Researcher: The target is a WG repeat-containing protein from Bacteroidota, possibly a single domain of it.

Target sequence: MPINNKKDYIQSKWREGLLPLIDGISFANGDIIIANTYRLIDTENNTSKRYWSPLCDTTIESVEKYEGNAWVCVDIFNGEINYGNGKIVFGDGGMGSDGFVAHIDENGDLIWGIFFTFSNPIISAKIIEDKLICMSDAKIEVIIQLNDITKISIIEHPFDHEEK

Starting minibinder: GITREEFAERIMDRVEELLAEEGLEPEDDDALEALRAVIEAQYEELYEQADPDFPVTVEFDDSSIRNFVLHYLELREERQ

Computed backbone of the complex, before any changes:
């Protein structure tokens, strides 16, 4: 069944606590930017860096058509922060490796949401200048440029609290 | 380092593997070629983000391959 009003559809899903189960950015109008994540490994220096790279634009209709489990329940954690006339919220998804961050308006409606299949739950966030800095419980730092949310950097920190 | 051709071939091999596993054959060669162009564009974007001398091995998440397959299916539908 085609979606007659993508904006109403995405908002009804968000109000049910759902986001698309895909690495990418979901917008209020139902447009989605899907992304790839991969690691480049410097075998000479034994270092690596994870990259988040936009792949293409798609729609929620396409995601639902081609993905058997297109939606995931998200849980919003405490610690929301004010941004614009609304808030940044964050939390987890359905699997232990899932995390998300979203911008909601003053009515609680989705402006955009970003889902990560690799981060683990996002447990804190802060805004410094124009950067949204999120941290997961796996010490994965996700840095989002708020003036262009397609620009995402990832820093994977070692597990310091697991001494020896 | 990894070349554009190696990057694209590794991803295309994984995409074709997943298409076979999901029973999404026969493949649409024109859609696969269009996907390859998208993959090569992503290689160029990666080069801009990484040190040009940055070495040689890349690891892909399974979700990334699934996203490439989703895009292939969209390209396939547009051509039909």

All structures and changes in binding here are predicted, not measured.

The first candidate is A50→L/T57→L. Binder A50, in helix 2, grazes target L40 and Y51, while T57, in the strand, pairs backbones with target I41 and packs against it. What's the likely effect?

Modeller: Likely no real change, so the starting design remains the running best. L50 rests on target L40, and L57 keeps the backbone bond while its side chain shifts to target T43. Backbone pairing needs no particular side chain, which may explain the tolerance.

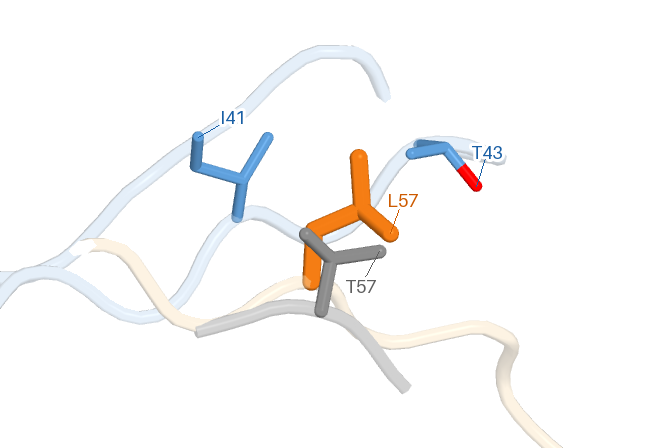
T57→L beside target I41 and T43, with the old side chain gray, the new one orange and target residues blue. The close-ups each come from a single predicted structure, whose polar contacts are dashed; the description keeps to bonds found in a majority of the models.

Researcher: Also in the strand, E59 pairs backbones with target R39 and leans on I41, and F60 lies against target Y38. Is binding impaired by E59→D/F60→L?

Modeller: No, it's predicted to be preserved, though the edits aren't kept. The shorter D59 loses target I41 but keeps the pairing, and L60 still meets Y38. An aromatic ring seems unnecessary at 60.

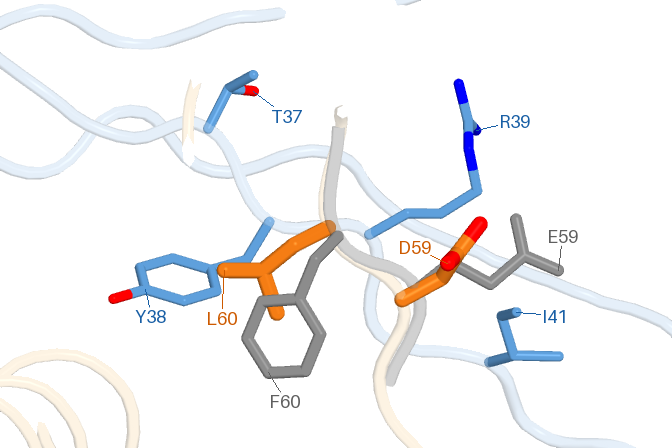
E59→D/F60→L with target T37, Y38, R39 and I41.

Researcher: Loop residue D61 bonds to target T37 through the backbone and forms a salt bridge with R50. Does D61→K push affinity up or down?

Modeller: Neither direction, the predictions suggest, and D61 stays. Lysine gives up both links but still touches target T37 and hydrogen-bonds to the backbone of T117. That may partly compensate, although binder Q42 and S63 lose hydrogen bonds too.

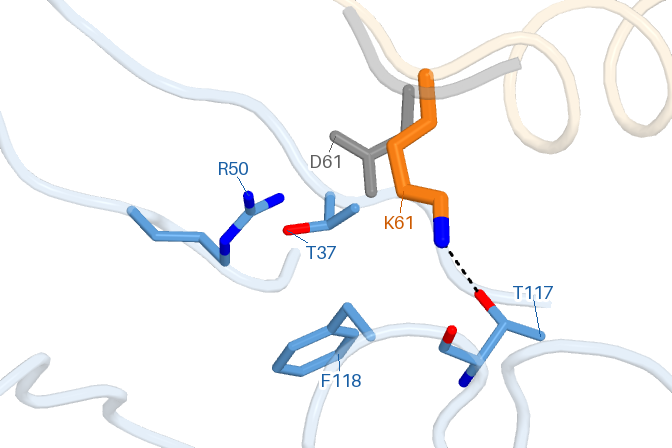
D61→K with target T37, R50, T117 and F118.

Researcher: F54, in the loop before the strand, sits against target L40 and D42. Say whether F54→Y raises binding.

Modeller: It doesn't; modelled binding is flat, and the edit is set aside. Tyrosine finds no lasting contact with the target, so the original ring probably contributes little.

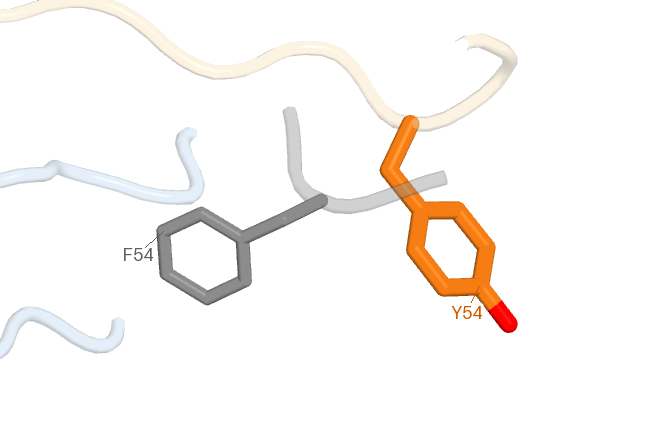
F54→Y, with the old binder laid onto the new pose and no target residue close enough to draw.

Researcher: In helix 3, L73 lies against target Y66, and E77 makes a salt bridge with target K65 and a hydrogen bond to Y66. What's the likely effect of L73→F/E77→L?

Modeller: Likely a large loss in binding, so both are dropped. The candidate has no reliable docked arrangement from which to read contacts. Leucine cannot replace glutamate's polar links, and phenylalanine may crowd target Y66, but their effects can't be separated.

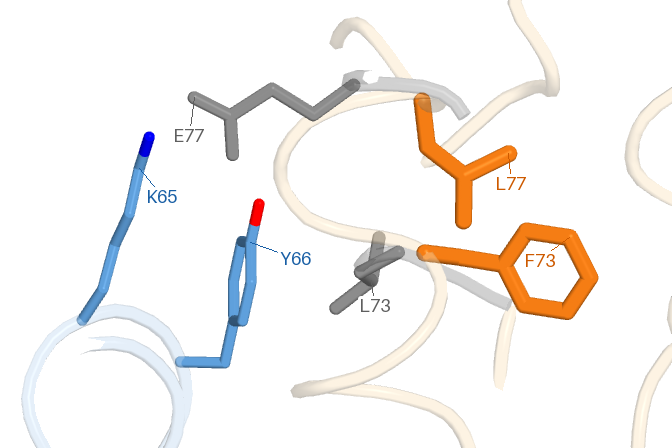
L73→F/E77→L laid onto the earlier design's pose, with target K65 and Y66.

Researcher: F68, also in helix 3, presses on target N36 and L55. Is binding impaired by F68→Q?

Modeller: Yes, it's predicted to be impaired, and F68 stays. Glutamine hydrogen-bonds to target N36 and still reaches L55, but a flexible polar group presumably covers that leucine less well than a hydrophobic ring.

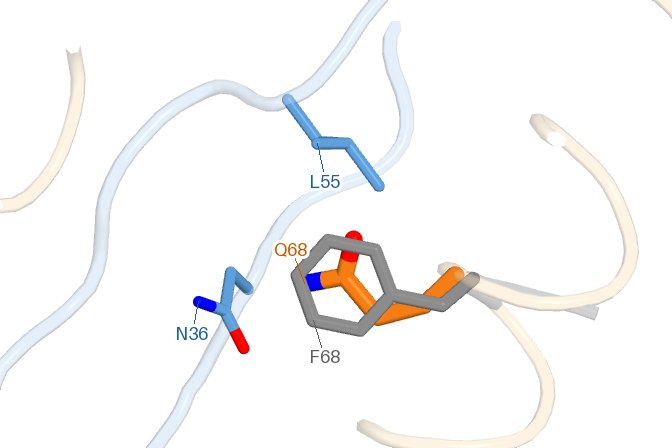
F68→Q with target N36 and L55.

Researcher: Take E59→Y/E74→K. E59 contacts target R39 and I41, and E74, in helix 3, hydrogen-bonds to target T58 and S62. I'd welcome your opinion on whether affinity goes up or down.

Modeller: Down, in the prediction, so neither is kept. Y59 retains the backbone pairing but loses target I41. K74 trades both hydrogen bonds for one to the backbone of target D57. Lysine cannot accept bonds from hydroxyls as glutamate does, a plausible cause, though Y59 may contribute.

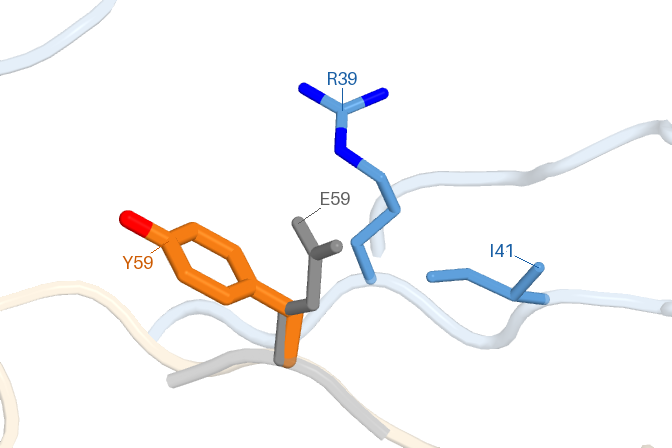
E59→Y with target R39 and I41.

Researcher: E74 holds target T58 and S62, and E77 holds K65 and Y66. Say whether E74→W/E77→L raises binding.

Modeller: It doesn't; it sharply lowers predicted binding, and the running best stands. W74 lies against target T58 and Y66, while L77 only brushes K65. Added hydrophobic surface apparently can't make up for the polar links of the two glutamates.

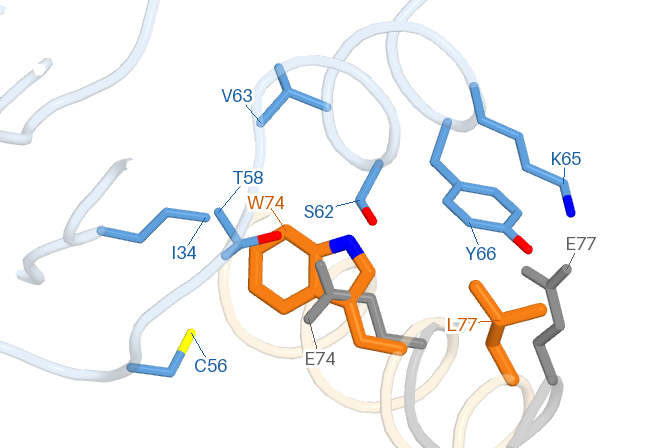
E74→W/E77→L with target I34, C56, T58, S62, V63, K65 and Y66.

Researcher: What's the likely effect of F54→N, replacing the ring that touches target L40 and D42?

Modeller: Likely no real change, and it isn't adopted. Asparagine only skims target D42 and E44, and binder L46 and T57 lose some packing. With tyrosine also tolerated, position 54 looks peripheral.

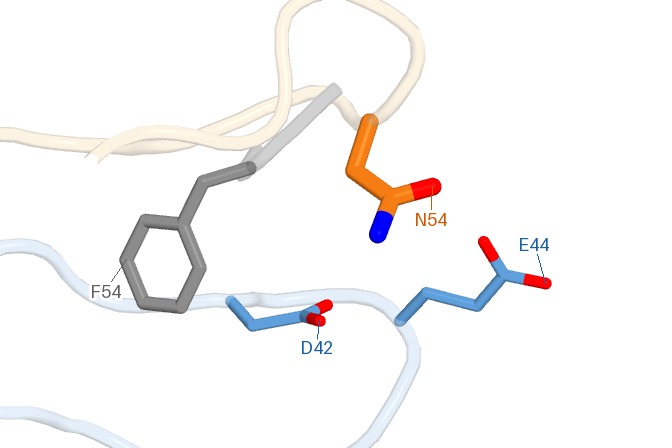
F54→N, with the old binder laid onto the new pose, beside target D42 and E44.

Researcher: Is binding impaired by E77→M alone, at the glutamate linked to target K65 and Y66?

Modeller: Yes, modelled binding is impaired, so E77 stays. Methionine has the length but no charge, and makes only glancing contact with either residue. This single edit suggests that the glutamate's polar links matter in their own right.

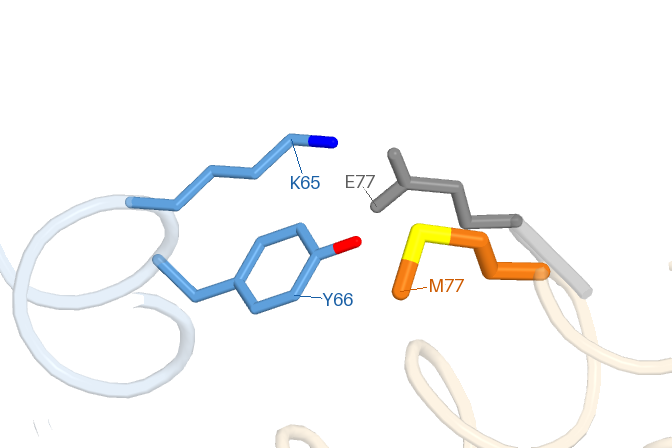
E77→M with target K65 and Y66.

Researcher: L70, in helix 3, nestles against target V63, Y66 and E67. Does L70→F push affinity up or down?

Modeller: Up, by prediction, and this becomes the running best. The ring keeps target V63 and Y66 and extends to I34, T58 and S62. It probably fills a partly hydrophobic hollow that leucine left underfilled, outweighing the hydrogen bonds that binder S63 loses.

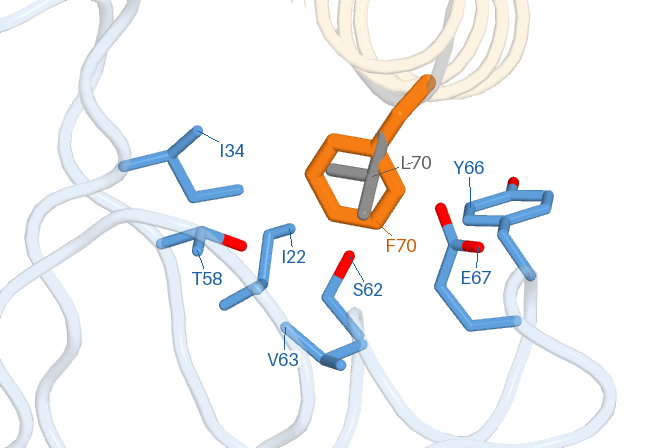
L70→F with target I22, I34, T58, S62, V63, Y66 and E67.

Researcher: On that background, say whether F60→A, at the strand residue lying on target Y38, raises binding.

Modeller: It does in the model, and it's carried forward. Alanine still touches target Y38, while binder D61 gains hydrogen bonds to target T37 and binder S63 regains one to target D23. Less bulk may let this stretch settle more snugly; the earlier leucine, paired with E59→D, brought no such benefit.

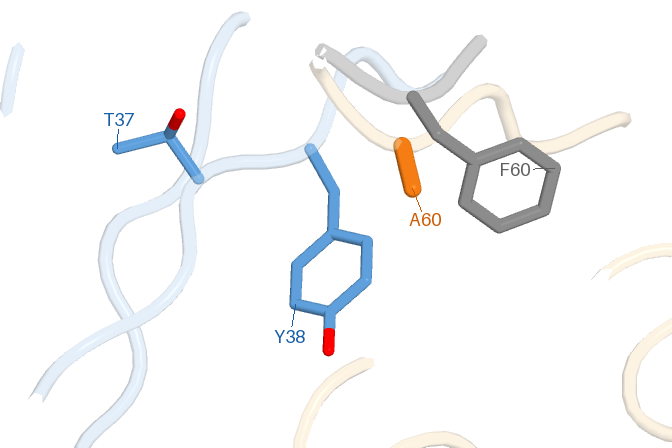
F60→A with target T37 and Y38.

Researcher: E45, in helix 2, just brushes target S53, and T57 pairs with and packs against target I41. What's the likely effect of E45→D/T57→E?

Modeller: Likely a gain in binding, and both join the running best. D45 hydrogen-bonds to target S53, while E57 keeps only the backbone bond to I41. The shorter acid may be better placed for the serine hydroxyl, but neither edit can be credited alone.

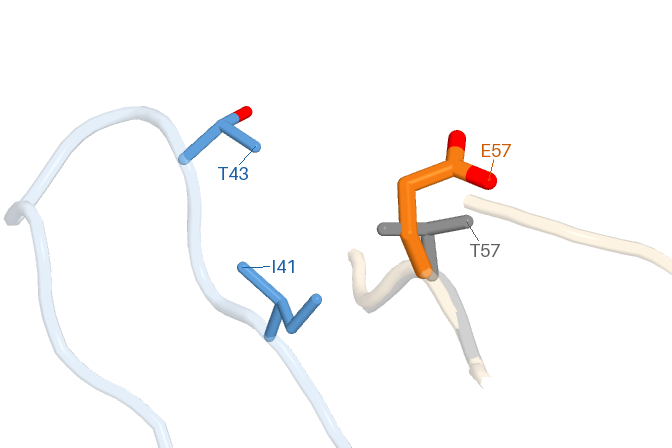
T57→E with target I41 and T43.

Researcher: L46, in helix 2, sits among target Y38, L40 and Y51. Is binding impaired by L46→F?

Modeller: Yes, severely, according to the prediction, so L46 stays. Phenylalanine touches the same residues, but binder Q42 and D45 lose their hydrogen bonds to target S53. The site seems already full with leucine, and a ring may nudge the helix out of position.

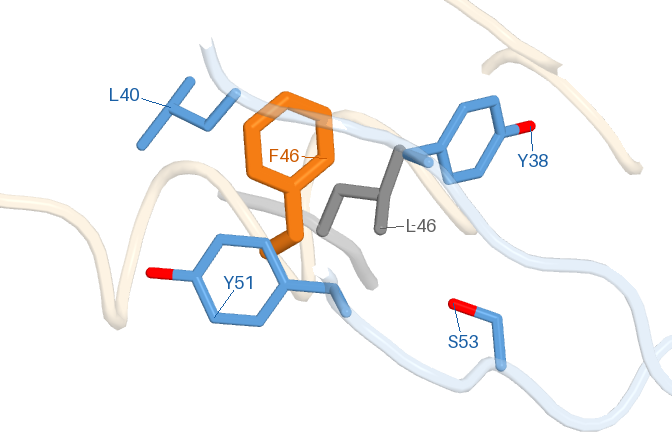
L46→F with target Y38, L40, Y51 and S53.

Researcher: D13, in helix 1, has no persistent target contact. I'd welcome your opinion on whether D13→A moves affinity up or down.

Modeller: Neither direction, it seems from the model, and the edit is left out. Alanine is also off the interface, and the packing shifts elsewhere have no obvious link to it.

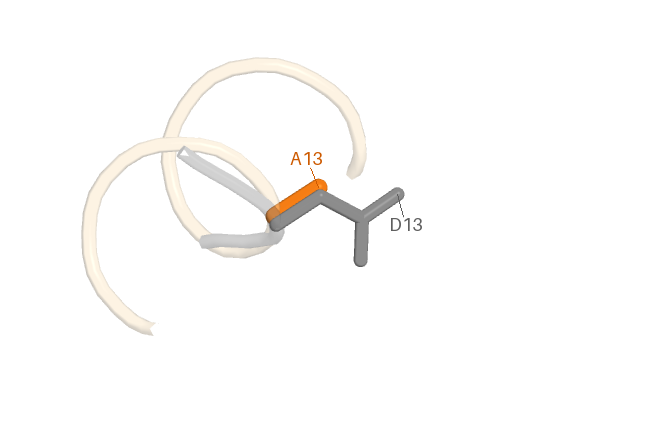
D13→A, with no target residue close enough to draw.

Researcher: Loop residue P55 lightly touches target I41 and D42, while E74 bonds to target T58 and S62 and now rests on Y66. Say whether P55→H/E74→H raises binding.

Modeller: It doesn't; predicted binding falls steeply, and both are discarded. H55 grazes target I41, and H74 skims S62 and Y66 without the hydrogen bonds. Every candidate replacing E74 fares worse, but each carries another edit, and here losing proline may also loosen the loop.

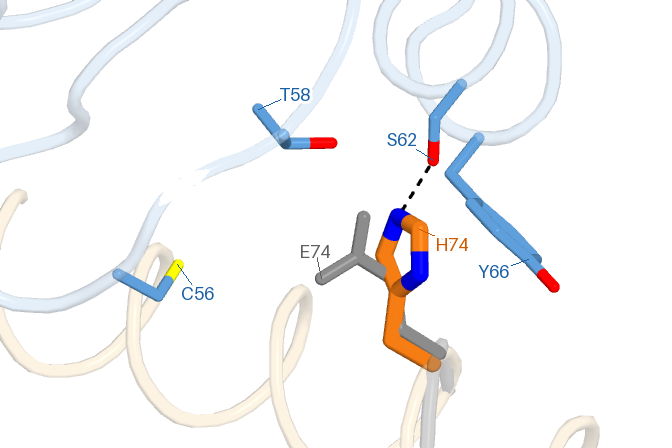
E74→H with target C56, T58, S62 and Y66.

Researcher: Which design is best overall?

Modeller: The one carrying E45→D/T57→E/F60→A/L70→F, which is predicted to bind far better than the start, with a confidently modelled interface.

Final sequence: GITREEFAERIMDRVEELLAEEGLEPEDDDALEALRAVIEAQYEDLYEQADPDFPVEVEADDSSIRNFVFHYLELREERQ

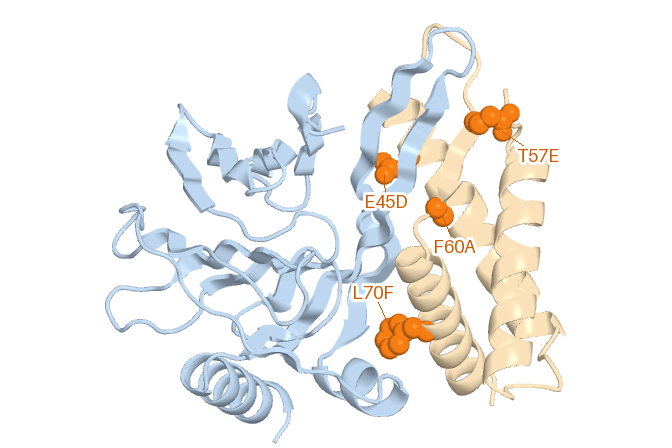
The final complex, with the target pale blue, the binder pale orange and side chains that differ from the start as orange spheres.

Researcher: What does this target want from a binder?

Modeller: The predictions favor backbone pairing of binder positions 57, 59 and 61 with target I41, R39 and T37, with varied side chains tolerated and a small one at 60. In helix 2, they favor leucine at 46 against target Y38, L40 and Y51, flanked by polar Q42 and probably D45 bonding to target S53.

In helix 3, they favor phenylalanine at 70 between target I34, V63 and Y66, and a hydrophobic ring at 68 over target L55. Glutamate suits 77, facing target K65 and Y66, and probably 74, facing T58 and S62. Positions 13 and 54 appear forgiving. The changes to avoid are a bulky ring at 46, a polar replacement at 68, and loss of the acids at 74 and 77.